Client: The target is a serine protease from Rhodobacterales: MLNGFRAEQGLGTVAPSEKLEEAAMAHALDMMRGGFFDHRGSDGSDVMARVRRAGYGACAVAENIARGQGGLAEVMGDWVASPGHRANLSMPQVTGYGLVRAQGNIWVLVLGRDGC
The starting antibody Fv is: VH: DVQLQESGPSLVKPSQTLSLTCSVTGDSVSRSSWSWIRKFPGNRLEYMGYVRPDGQTHYNPSLKSRISITRDTSKNQYYLDLNSVTTEDTATYYCANLLYDYWGQGTLVTVSA VL: DIVLTQSPATLSVTPGNSVSLSCRASQSVDQTLHWYQQKSHESPRLLIKYARFRHSGIPSRFRGRGRGTRFRLSINSVETEDFGMYFCQQLGLNLDTFGGGTKLEIK
How does it sit?

Consultant: Every structure and binding outcome here comes from computation, not experiment. Numbering is sequential along each chain, and residues without VH or VL are the target's. The VL loops lie along a helix, with VL R52 pairing with E21, VL K49 with E22, and VL Y50 covering M25 and L29. Further along, VH Y50, VH L98, VL L91 and VL D96 surround R33.

Client: What does the first round, VH L98G, do?

Consultant: This CDR-H3 leucine rests against R33. Its replacement is predicted to strengthen binding, giving a new template. The glycine backbone hydrogen-bonds to R33 and VH L99 reaches L29, so removing bulk probably lets the loop settle closer.

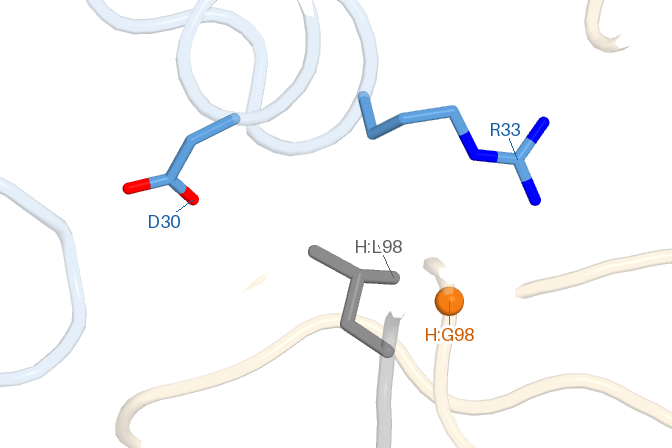
VH L98G near D30 and R33, with the old side chain gray, the new orange and target residues blue. The close-ups each come from a single predicted structure, whose polar contacts are dashed; some don't hold up in repeat predictions, and the text doesn't count them.

Client: And VL Q31M/F53R?

Consultant: In the template, the glutamine hydrogen-bonds to E21 and the phenylalanine touches E18 and E22. The pair ranks better and is kept. Methionine lies across E21, E22 and M25, while arginine contacts E22 and bonds to the backbone of target R53. Either broader packing or positive charge near the glutamates could explain it.

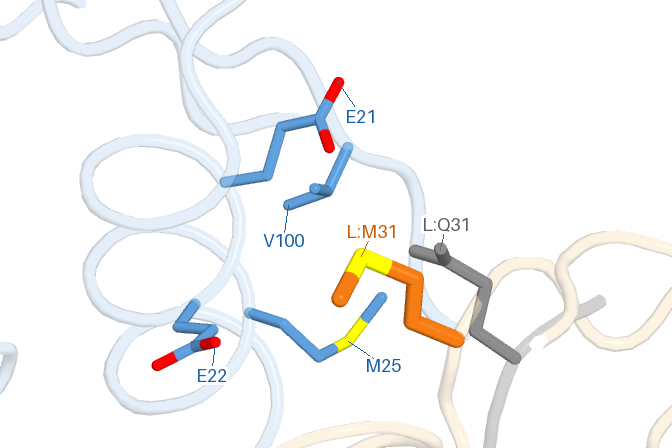
VL Q31M beside E21, E22, M25 and V100.

Client: What about VH L99Y?

Consultant: The leucine touches L29 and R33. Computed binding goes down sharply. Tyrosine keeps only R33, suggesting that its ring fits this space poorly.

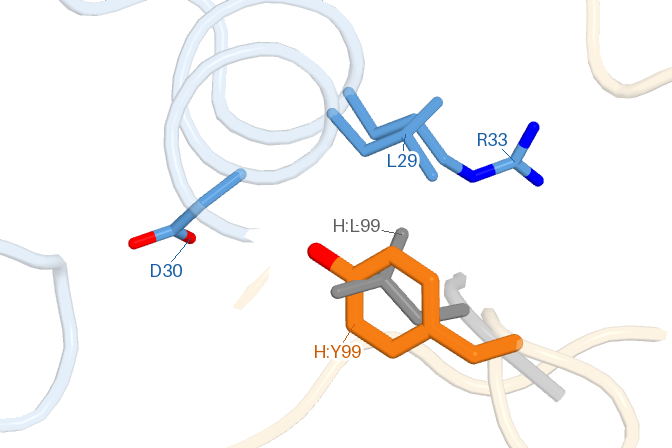
VH L99Y beside L29, D30 and R33.

Client: How does VH P53Y/VL L95H fare?

Consultant: The proline sits against G34, while the leucine has no lasting contact. This ranks far worse. The antibody shifts, with tyrosine meeting R40 and S42 through G44, and histidine making no stable contact. Hydrogen bonds to the M32 and R33 backbone disappear, perhaps because the ring needs more room.

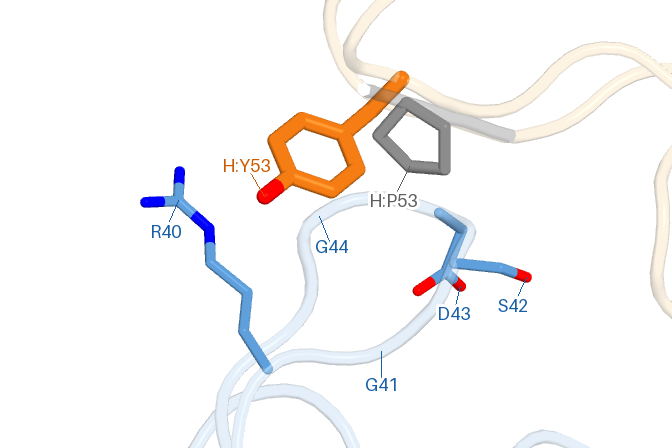
VH P53Y near R40 through G44, with the old binder laid onto the new pose.

Client: And VH L99N/VL M31R?

Consultant: The leucine covers L29 and R33, and the methionine E21, E22 and M25. The calculation strongly disfavors the pair. Arginine forms salt bridges with E18 and E21, but asparagine loses touch with the target and the pose moves. The new charge pairs apparently cannot offset the lost contacts.

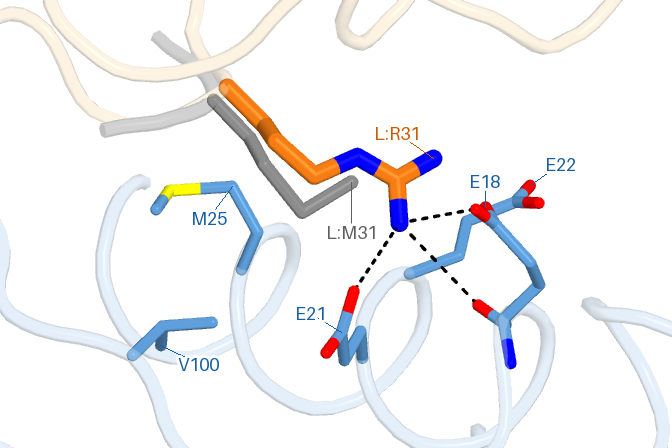
VL M31R beside E18, E21, E22 and M25.

Client: What happens with VH S33H/VL L93M?

Consultant: The serine bonds to the R33 backbone; the leucine touches M32 and bonds through its backbone to Q103. Predicted binding weakens greatly. Methionine adds packing against Q103 and G104, but histidine only grazes R33 and G34. Losing the small hydrogen-bond donor may be the cost, though neither change is isolated.

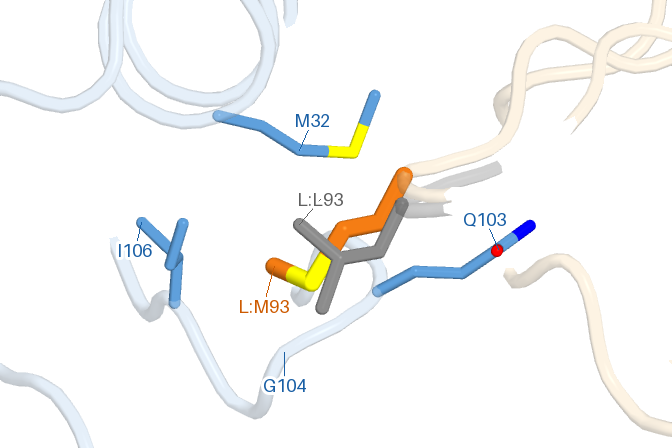
VL L93M beside M32, Q103, G104 and I106.

Client: And VH P53Y/Q56E?

Consultant: The proline contacts G34, and the glutamine has no regular partner. This is predicted to be strongly deleterious. Tyrosine moves to S42, glutamate stays unengaged, and the bonds to the M32 and R33 backbone vanish again, which casts suspicion on the tyrosine.

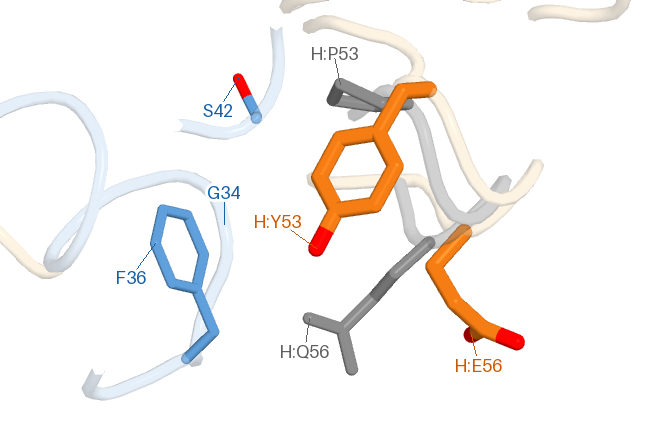
VH P53Y/Q56E with G34, F36 and S42, the old binder laid onto the new pose.

Client: What about VL D30E/L93M?

Consultant: The aspartate touches M25 and V100 and bonds to the R101 backbone, while the leucine meets M32 and Q103. Computed binding goes down. Methionine again reaches G104, but glutamate merely brushes R101, so the longer acid may fit poorly in this setting.

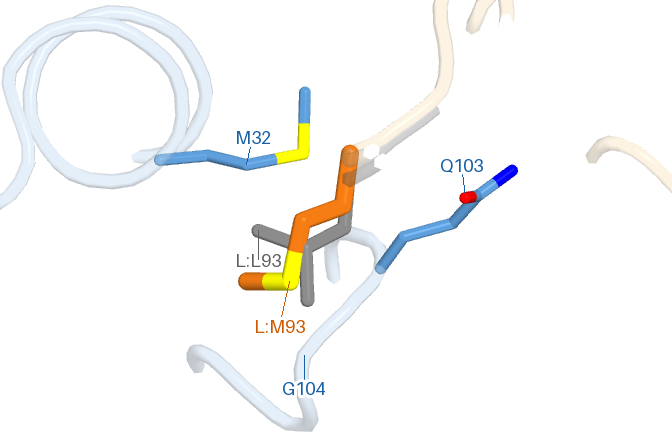
VL L93M beside M32, Q103 and G104.

Client: How about VH G98L/VL T32R?

Consultant: The glycine backbone bonds to R33, and the threonine lies against M25 and L29. The design ranks far worse. No reliable pose emerges, so contacts cannot explain the result; crowding by two larger side chains is only a guess.

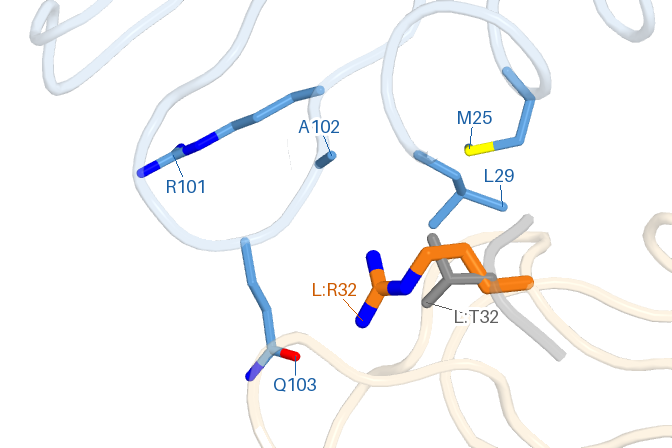
VL T32R with M25, L29 and R101 through Q103.

Client: And VH Q56E alone?

Consultant: The glutamine has no stable contact, and the change is predicted to be neutral, so the template stays. Glutamate finds no partner either. That points to VH P53Y as the problem when the two are combined.

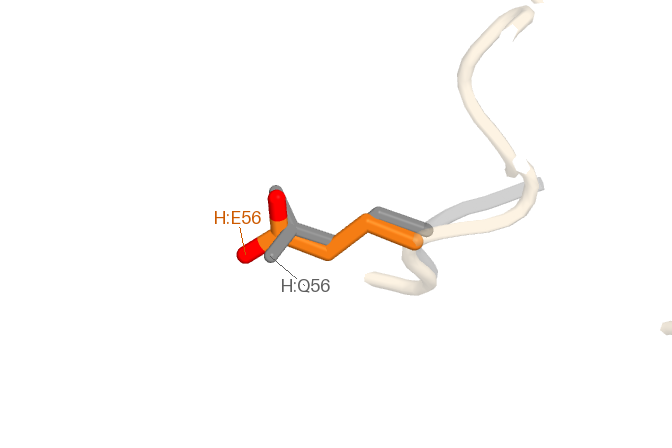
VH Q56E, with no target residue close enough to draw.

Client: What does VL R52Y do?

Consultant: The arginine touches E18 and forms a salt bridge with E21. Computed binding falls steeply. Tyrosine retains E18 but cannot pair with E21, suggesting that charge matters on this acidic patch.

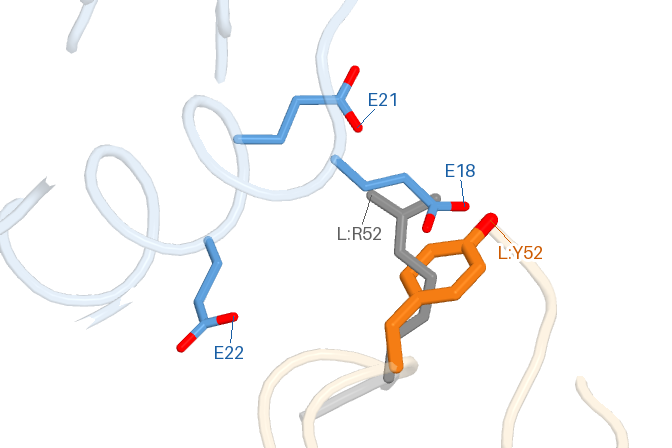
VL R52Y beside E18, E21 and E22.

Client: And VL M31P/R52N?

Consultant: The methionine spans E21, E22 and M25, and the arginine engages E18 and E21. This is heavily disfavored by the calculation. Proline keeps only M25, asparagine holds nothing consistently, and VL D30 loses its bond to R101. Lost packing and lost charge probably both contribute.

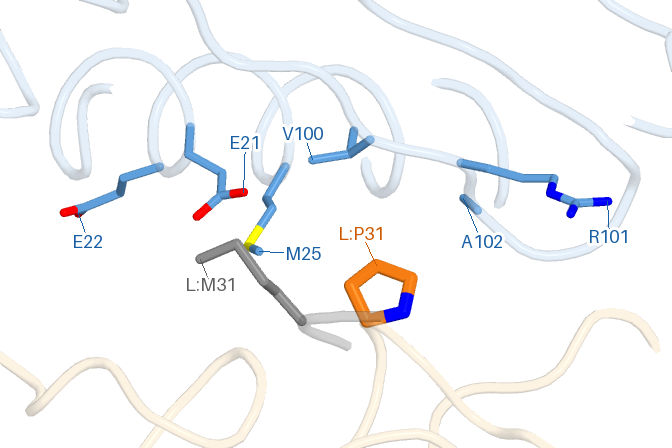
VL M31P near E21, E22, M25 and R101.

Client: What about VL D30E/T32G?

Consultant: The aspartate contacts M25, V100 and R101, and the threonine M25 and L29. The pair is predicted to be beneficial and becomes the template. Glutamate keeps M25 and glycine hardly meets the helix, but elsewhere VL R53 pairs with E22, VL Q90 bonds to Q103 and VH L99 reaches target D30. Removing the threonine may let the interface settle, although the glycine is not tested alone.

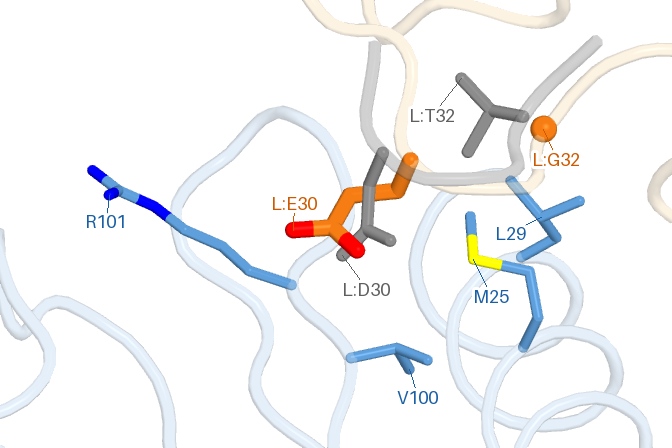
VL D30E/T32G beside M25, L29, V100 and R101.

Client: How does VL R52Y fare on this template?

Consultant: The arginine still touches E18 and pairs with E21. The change is predicted to weaken binding. Tyrosine now hydrogen-bonds to E18, which may soften the loss of the salt bridge without making up for it.

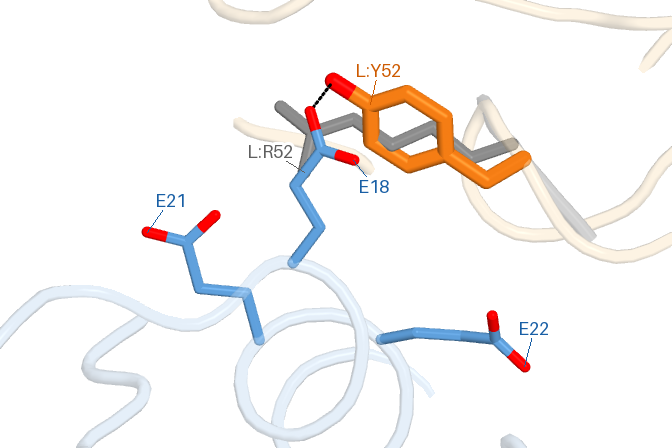
VL R52Y with E18, E21 and E22.

Client: And VL R52K/L91M?

Consultant: The arginine has those same partners, and the leucine touches L29. The design ranks about the same and is not adopted. Lysine forms a salt bridge with E18, while methionine covers L29 and R33. Conserving charge and hydrophobicity plausibly explains the tolerance.

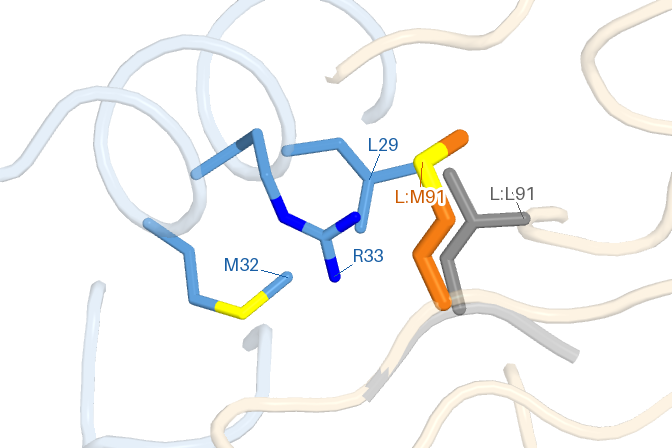
VL L91M beside L29, M32 and R33.

Client: What about VH S33D/VL Y50F?

Consultant: The serine bonds to the R33 backbone, and the tyrosine lies over E22, A26 and L29. Computed binding goes down. Aspartate gains a salt bridge with R33, but the pose shifts, phenylalanine touches only M25, and CDR-H2 loses contacts with M32, G34 and G35. Either change could drive the movement.

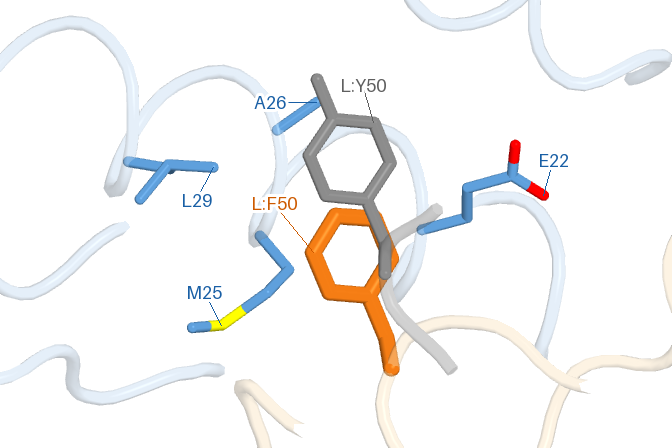
VL Y50F beside E22, M25, A26 and L29.

Client: Which design comes out best overall?

Consultant: The one carrying VH L98G and VL D30E/Q31M/T32G/F53R ranks far better than the start, with a confidently predicted interface: VH: DVQLQESGPSLVKPSQTLSLTCSVTGDSVSRSSWSWIRKFPGNRLEYMGYVRPDGQTHYNPSLKSRISITRDTSKNQYYLDLNSVTTEDTATYYCANGLYDYWGQGTLVTVSA VL: DIVLTQSPATLSVTPGNSVSLSCRASQSVEMGLHWYQQKSHESPRLLIKYARRRHSGIPSRFRGRGRGTRFRLSINSVETEDFGMYFCQQLGLNLDTFGGGTKLEIK

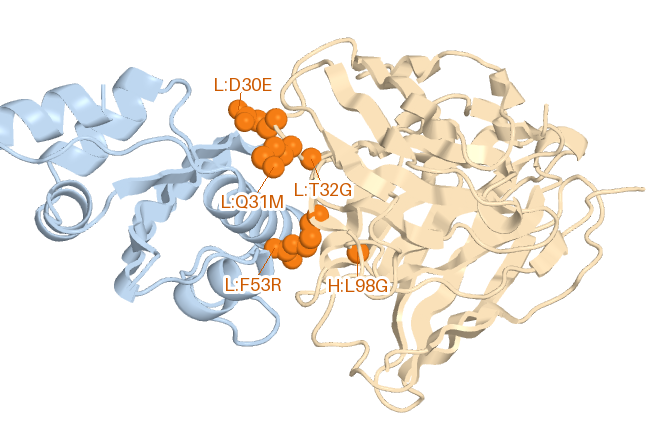
The whole final complex, target pale blue and binder pale orange, with side chains that differ from the start as orange spheres.

Client: So what does this target want from a binder?

Consultant: The predictions favor positive side chains facing E18, E21 and E22: arginine at VL 52, 53 and 67, with lysine apparently tolerated at VL 52. Along the stretch holding M25 and L29, they favor packing from VL M31, VL Y50, VL L91 and VH L99. Around R33, VL D96 supplies the opposite charge, VH S33 and VH R52 bond to the target backbone, and VH P53 rests on G34. VL Q90 and VL L93 hold Q103.

Small residues also seem useful, with glycine favored at VH 98 and, alongside VL E30, at VL 32. The calculations argue against tyrosine at VH 53 or VH 99, against removing the charge at VL 52, and against gaining a salt bridge at the expense of existing packing and backbone hydrogen bonds.